# Changing an antibody's interface with YcgZ

The starting design was an antibody Fv set against a mostly helical face of YcgZ, a regulatory protein from Enterobacteriaceae. Every structure and binding outcome described here was computed, not measured.

Target: MLFIQQSPRYFAKANLPTQQETLGEIVTEILKDGRNLSRKSLCAKLLCRLEHATGEEEQKHYNALIGLLFE

Starting design: VH: QVQLQQSGPRLVRPSQTLSLTCAISGDSVDNLAVSWSWIRQSPSRGLEWLGRTHFNDDVKNDYAVSVKSRITVNPDTSRNQFTLQLNSVTPEDTALYYCARMSRVSLRGYIRAFAYWGQGTLVTVSS VL: QSALTQPASVSGSPGQSITISCTGTSSAGVDLNYANWYQQHPDKAPKVLLYEVSKRPSGVSSRFSGSKSGNTASLTISGLQAEDQADYHCSSRESNFTWVFGGGTKLTVL

In silico complex, binder last:
Amino acid sequence: MLFIQQSPRYFAKANLPTQQETLGEIVTEILKDGRNLSRKSLCAKLLCRLEHATGEEEQKHYNALIGLLFE
Amino acid sequence: QVQLQQSGPRLVRPSQTLSLTCAISGDSVDNLAVSWSWIRQSPSRGLEWLGRTHFNDDVKNDYAVSVKSRITVNPDTSRNQFTLQLNSVTPEDTALYYCARMSRVSLRGYIRAFAYWGQGTLVTVSS
Amino acid sequence: QSALTQPASVSGSPGQSITISCTGTSSAGVDLNYANWYQQHPDKAPKVLLYEVSKRPSGVSSRFSGSKSGNTASLTISGLQAEDQADYHCSSRESNFTWVFGGGTKLTVL
Repeated sequence: MLFIQQSPRYFAKANLPTQQETLGEIVTEILKDGRNLSRKSLCAKLLCRLEHATGEEEQKHYNALIGLLFE
Repeated sequence: QVQLQQSGPRLVRPSQTLSLTCAISGDSVDNLAVSWSWIRQSPSRGLEWLGRTHFNDDVKNDYAVSVKSRITVNPDTSRNQFTLQLNSVTPEDTALYYCARMSRVSLRGYIRAFAYWGQGTLVTVSS
Repeated sequence: QSALTQPASVSGSPGQSITISCTGTSSAGVDLNYANWYQQHPDKAPKVLLYEVSKRPSGVSSRFSGSKSGNTASLTISGLQAEDQADYHCSSRESNFTWVFGGGTKLTVL
């Protein structure tokens, strides 16, 4: 399959993904895009997701993940 | 600390291009966590956000609808600065122009607001 | 025309509290969860007072507080002081990731 739909998980009250699940999704997207996996490329993906986040729980989730990369 | 230093001409003739530069110290123009904006201020319109540039995978720009057809904002990593170019100016473009930095995240000293501003450049568009 | 509406002026006496409103038009697509507030004294660049509605940067007095209800963000200044006399601007993000400022409010301390 040349094109795999790489959508972020929909955030519902009971179905928030773990940090590991979200990072796994993002790593997969980067590798399938043929880009280098790095703190920089992970951060860029997370910043894009944060910018498009619609709910407070989703924003907190991505913001926390970005915080791990700044450490 | 982060400082933004503006430069550029103060008088521009109608139909010409307004060009301003914002030099950055204490941060890098390619810092993924922030965006770099141009904002202008006039008595008739108050503060008006014009556009921004930031790095994501590549350079990304967003522009206010009112100026989108005439504006370009470019980063320059080699000089650690970013520029404004506004084409086809009229006297209505006369204003005090600021560059500013906004964070893309809220964490660890980053706030999602325009927290750092240049000193301002009053640009007059007149014959 | 700005997508954010502020009163042109407000006034108050020392020690009083005042509130400045910032209302988005229903058609503009402004997301007030991103509301910022700025104070601007004459001949100076704006200084951030609040971000994300109610969060205060380090060094900003707790006399400045913010809230949001419906399509209106509000800045409240308690214990009004002479140095609070300035222009106040709200800003927020539109759905297309662009930013807008309100028209500004001149605060006079009498």

Numbering runs sequentially along each chain. Heavy CDR-H3 covered a hydrophobic patch formed by target L47, L50, I66 and F70, while CDR-H2 lay near target R35 and A44. Target E51 met both chains, forming a salt bridge with heavy R52 and touching light R93 and F97.

## Round 1: heavy L32Y + R112E

Heavy L32 had rested against target K40 and C43, and heavy R112 had hydrogen-bonded to target Q59. The variant was far inferior by the score. It could not be placed reliably, so no contacts explained the result.

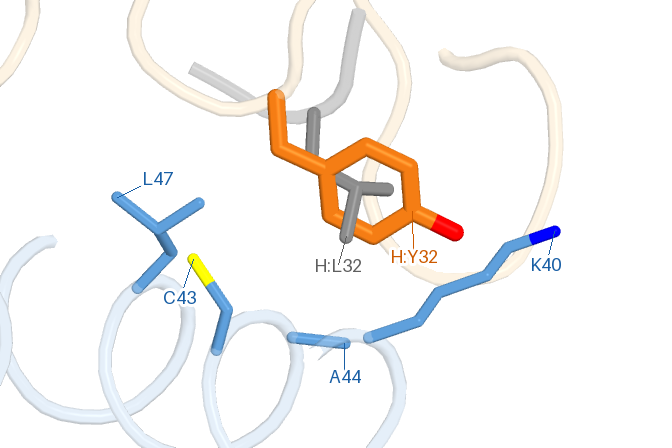
Heavy L32Y near target K40, C43, A44 and L47, with the old side chain gray, the new one orange and the target blue. In every panel, a dashed line is a polar contact in that particular model; some don't hold up in repeat predictions, and the text doesn't count them.

## Round 2: heavy H54R + D57E

Heavy H54 had lacked a steady contact, and heavy D57 had leaned on target R35. By the model, this pair was more likely to bind, and it became the working design. Heavy R54 formed a salt bridge with target E51, and heavy E57 formed one with target R35. These charge pairs probably outweighed the packing lost at target A44 and L50.

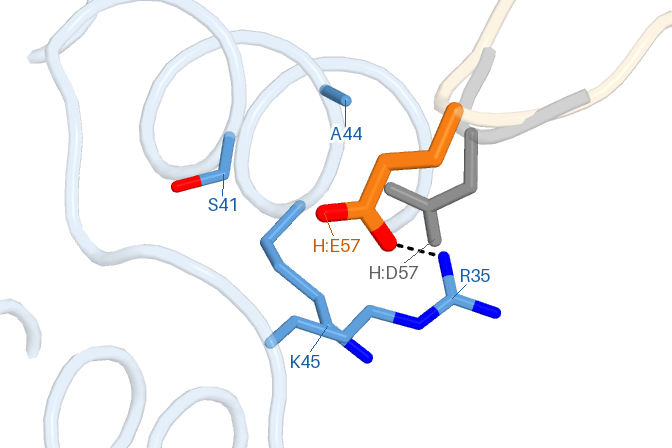
Heavy D57E beside target R35, S41, A44 and K45.

## Round 3: heavy R52N + V105G

Heavy R52 had paired with target E51, and heavy V105 had packed against target I66. The result was inferior by the score. Both contacts vanished and the antibody shifted, with CDR-H1 losing its hold on target K40, C43 and F70. Glycine, lacking a side chain, may have left CDR-H3 poorly anchored.

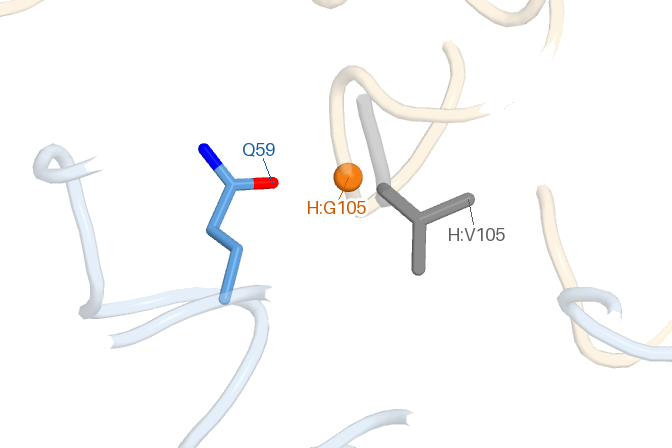
Heavy V105G near target Q59, with the old binder laid onto the new pose.

## Round 4: heavy E57Y + heavy L107T + light R93K

Heavy E57 had bridged to target R35, heavy L107 had covered target G67 and F70, and light R93 had hydrogen-bonded to the target E51 backbone. The model rated the variant far less likely to bind. Tyrosine and threonine still packed, but the salt bridge and hydrogen bond were gone, suggesting that packing could not replace them.

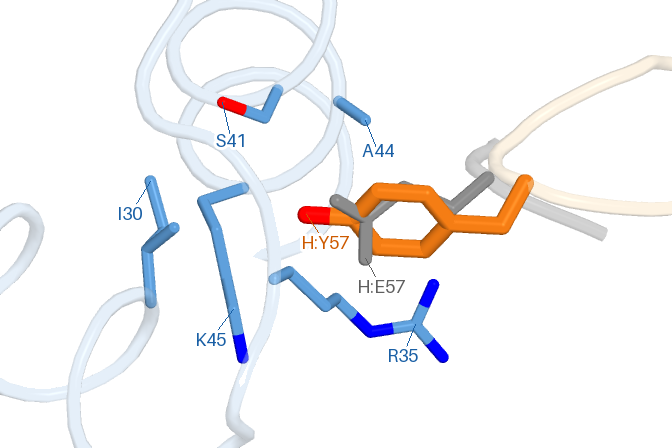
Heavy E57Y among target I30, R35, S41, A44 and K45.

## Round 5: heavy N56G + light F97I

Heavy N56 had grazed target A44, L47 and C48, while light F97 had lain against target E51 and H52. Superior by the score, this pair was carried forward. Isoleucine kept the same partners, and glycine only brushed target A44. Smaller residues may have eased the fit, though the contacts offered no clear explanation.

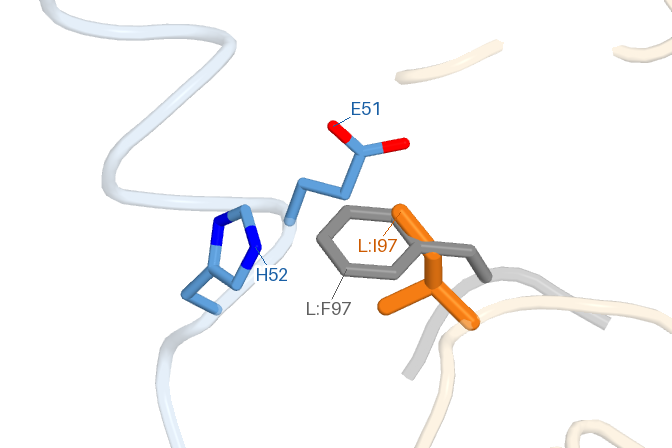
Light F97I beside target E51 and H52.

## Round 6: heavy R54Y + D58Y

In the working design, heavy R54 and D58 formed salt bridges with target E51 and R35, respectively. Replacing them made binding far less likely, by the model. Heavy Y54 hardly reached target E51, and heavy Y58 merely packed against target R35. The likely cost was losing complementary charges.

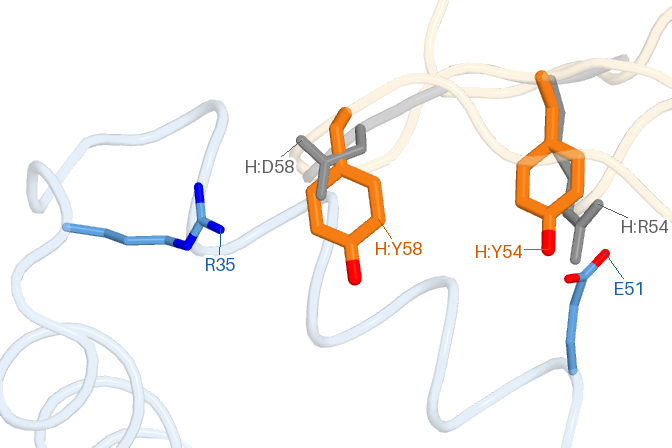
Heavy R54Y + D58Y with target R35 and E51.

## Round 7: heavy E57L + R104M

Heavy E57 had bridged to target R35 and K45 while sitting near the like-charged target D33. Heavy R104 had packed against target L47. This variant proved inferior by the score. Methionine preserved that packing and leucine lay across target R35, S41, A44 and K45, but neither could form a salt bridge, which probably mattered.

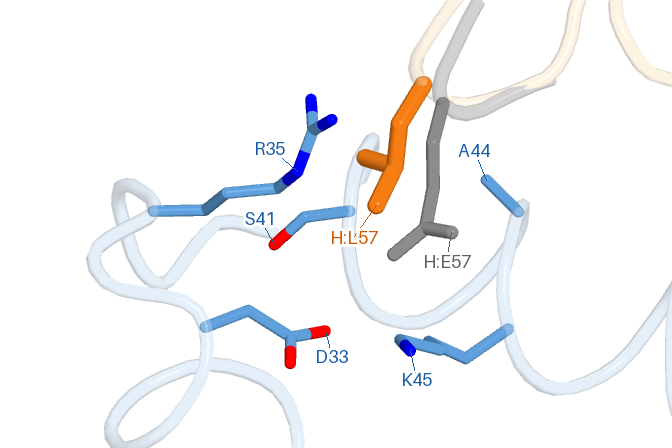
Heavy E57L among target D33, R35, S41, A44 and K45.

## Round 8: heavy S106Y + R108P

Heavy S106 had made a backbone hydrogen bond to target N63, whereas heavy R108 had no steady partner by then. The model judged the pair less likely to bind. Tyrosine kept the bond and added packing on target N63, proline made no lasting contact, and heavy Y110 lost target F70. These contacts left the cause unclear.

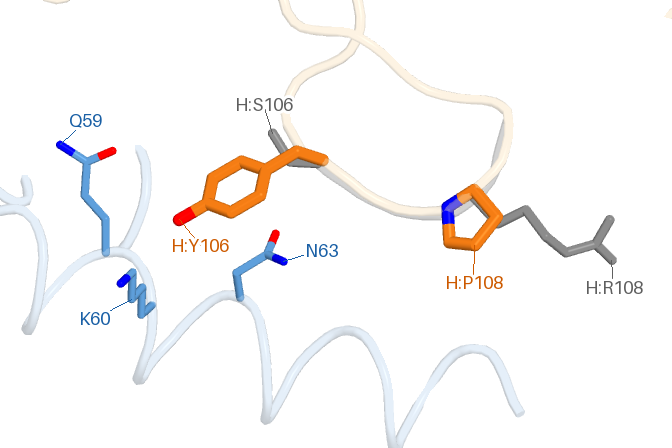
Heavy S106Y + R108P near target Q59, K60 and N63.

## Round 9: heavy E57D + R108P + Y110L

Heavy E57 had paired with target R35 and K45 near target D33, heavy R108 had been unengaged, and heavy Y110 had touched target F70. The combination was superior by the score and became the working design.

Heavy D57 kept the bridge to target K45 and the packing on R35, while heavy P108 and L110 made no steady contact. The shorter acid may have eased repulsion from target D33, although no change was tested alone. Proline's presence here suggested that heavy S106Y had been the liability in round 8.

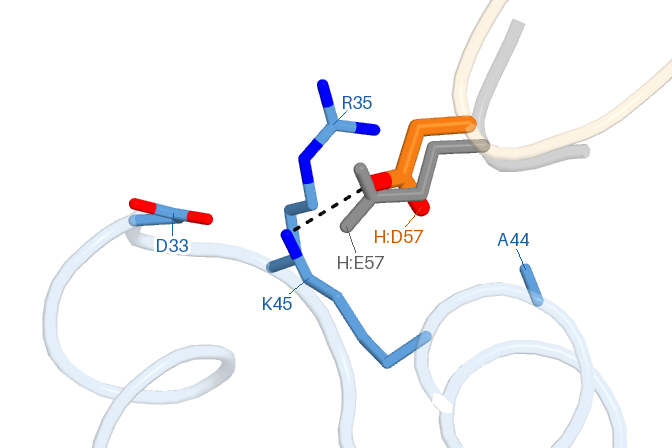
Heavy E57D with target D33, R35, A44 and K45.

## Round 10: heavy L32Y + V105H

Heavy L32 had touched target K40, and heavy V105 had nestled against target L50 and I66. By the model, the variant was far less likely to bind. Both new rings reached target L47, but histidine left target L50, and heavy R52 lost its bridge to target E51. The extra bulk plausibly disturbed the surrounding fit.

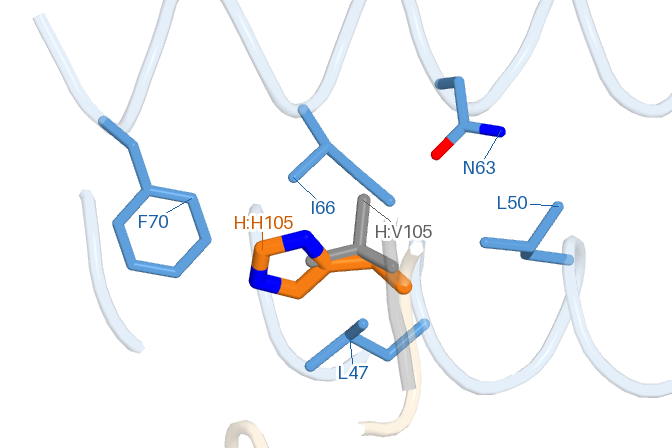
Heavy V105H among target L47, L50, N63, I66 and F70.

## Round 11: heavy L107F + heavy R112Y + light Y34F

Heavy L107 had covered target G67 and F70, heavy R112 had skimmed target L50 and Q59, and light Y34 had hydrogen-bonded to target Q59. The score placed this variant as far inferior. Heavy F107 moved to target N63 and I66, heavy Y112 found no partner, and heavy S106 lost its backbone bond. Light F34 lacked the hydroxyl to bond with target Q59. Displaced packing and lost hydrogen bonds probably both contributed.

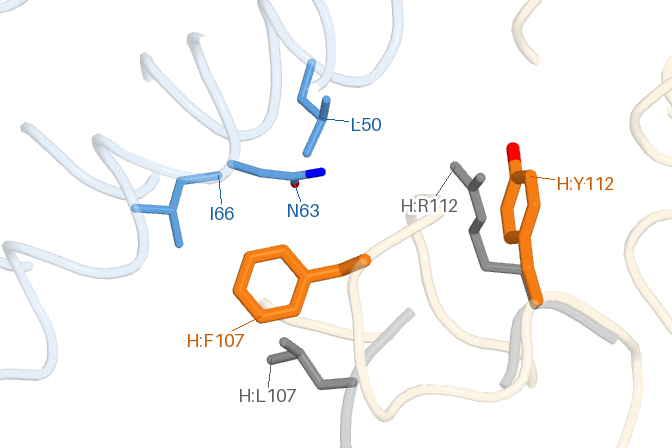
Heavy L107F + R112Y near target L50, N63 and I66, with the old binder laid onto the new pose.

## Round 12: heavy R104K + V105L + S106A

Heavy R104 had packed against target L47 and bridged to E51, while its two neighbors had held target L50, I66 and N63. Binding became far less likely, by the model. No dependable pose emerged to explain why, but this stretch seemed sensitive even to conservative changes made together.

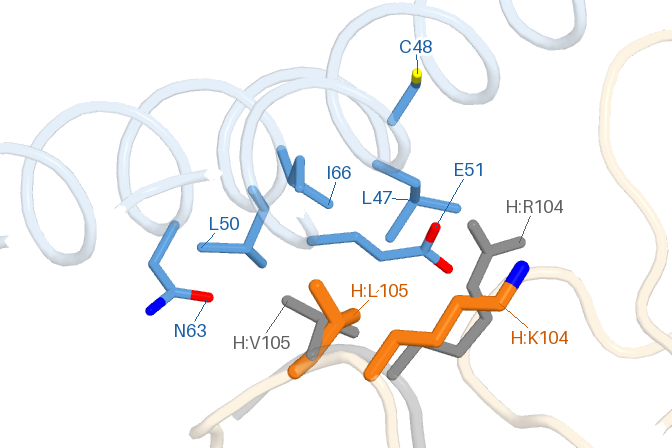
Heavy R104K + V105L near target L47, L50, E51 and I66.

## Round 13: heavy D58Y + R104N

Heavy D58 had only brushed target R35, whereas heavy R104 had engaged target L47 and E51. The pair came out far inferior by the score. Tyrosine made no steady contact, and asparagine just grazed target L50. Short and neutral, asparagine probably could not replace either arginine's long stem or its charged tip.

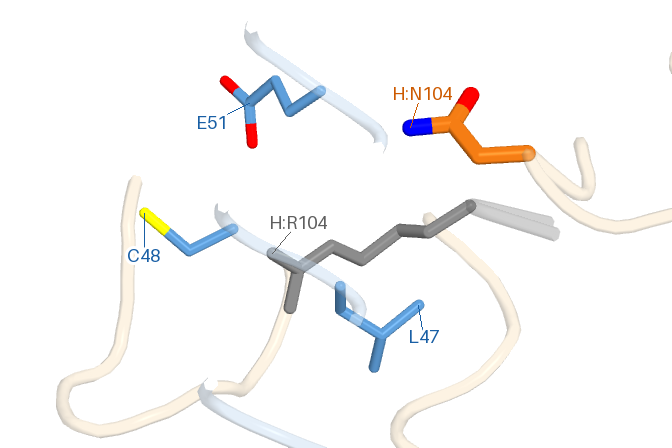
Heavy R104N beside target L47, C48 and E51.

## Round 14: heavy R54Y + G56L

Heavy R54 had bridged to target E51, and heavy G56 had lightly touched target A44. The model found this variant far less likely to bind. Tyrosine lost the bridge, leucine pressed against target A44 and L47, and heavy D57 switched its salt bridge from target K45 to R35. Lost charge and crowding were both plausible causes.

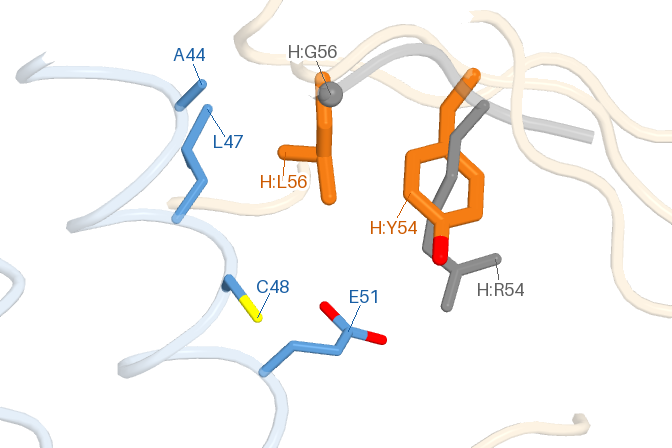
Heavy R54Y + G56L with target A44, L47, C48 and E51.

## Round 15: heavy R52N + R54K

Both heavy arginines had formed salt bridges with target E51. The variant was about level by the score, and the working design stayed. Asparagine lost its contact, lysine kept the bridge, and heavy L32 gained target C43. Heavy R52 thus seemed dispensable here, pointing toward heavy V105G as the problem in round 3.

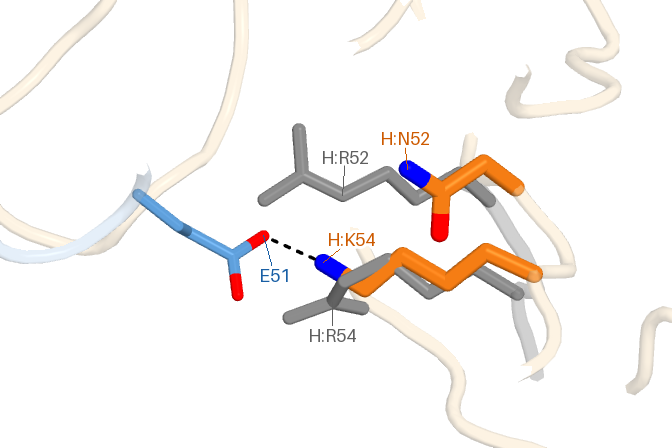
Heavy R52N + R54K beside target E51.

## Round 16: heavy L32D + G56Y + L107Y

Heavy L32 had touched target K40, heavy G56 had grazed target A44, and heavy L107 had covered target G67 and F70. By the score, the result was far inferior. Added bulk may have spoiled the fit, but the pose was too uncertain to tell.

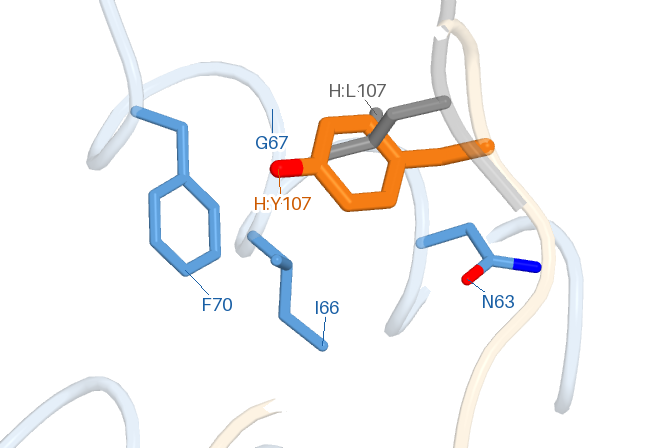
Heavy L107Y near target N63, I66, G67 and F70.

## The best design

The working design from round 9 was the best overall, and far more likely to bind than the start, by the model. It carried heavy H54R + N56G + R108P + Y110L and light F97I, with heavy position 57 back at aspartate. Its interface was predicted with confidence.

Final design: VH: QVQLQQSGPRLVRPSQTLSLTCAISGDSVDNLAVSWSWIRQSPSRGLEWLGRTRFGDDVKNDYAVSVKSRITVNPDTSRNQFTLQLNSVTPEDTALYYCARMSRVSLPGLIRAFAYWGQGTLVTVSS VL: QSALTQPASVSGSPGQSITISCTGTSSAGVDLNYANWYQQHPDKAPKVLLYEVSKRPSGVSSRFSGSKSGNTASLTISGLQAEDQADYHCSSRESNITWVFGGGTKLTVL

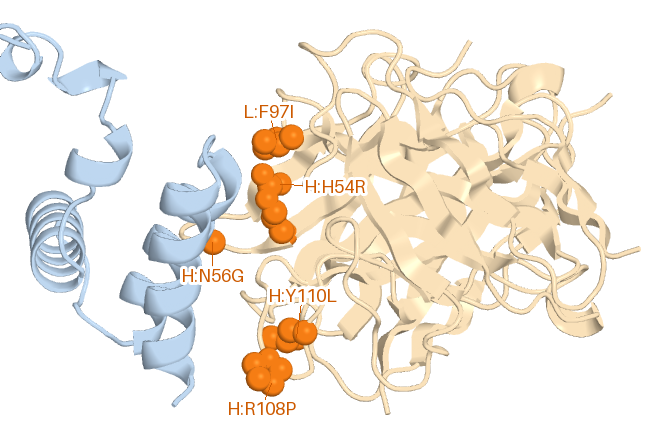
The final complex, with the target pale blue, the binder pale orange and side chains that differ from the start as orange spheres.

## What YcgZ wants from a binder

The predictions favored matched charges beside closely fitted hydrophobic packing. Target E51 was best met by arginine or lysine at heavy 54 and arginine at heavy 104, while target R35 and K45 suited an acid at heavy 57. Modest aliphatic side chains, heavy V105 and L107, covered target L50, I66, G67 and F70. Heavy S106 and light Y34 and R93 supplied hydrogen bonds, with leucine at heavy 32 and isoleucine at light 97 adding packing.

Variants fared worse when they removed the charge at heavy 54, 57 or 104, put bulk at heavy 56, or placed aromatic rings at heavy 32, 58 or 105 through 107. Because the changes always came in groups, each of these preferences remained an inference.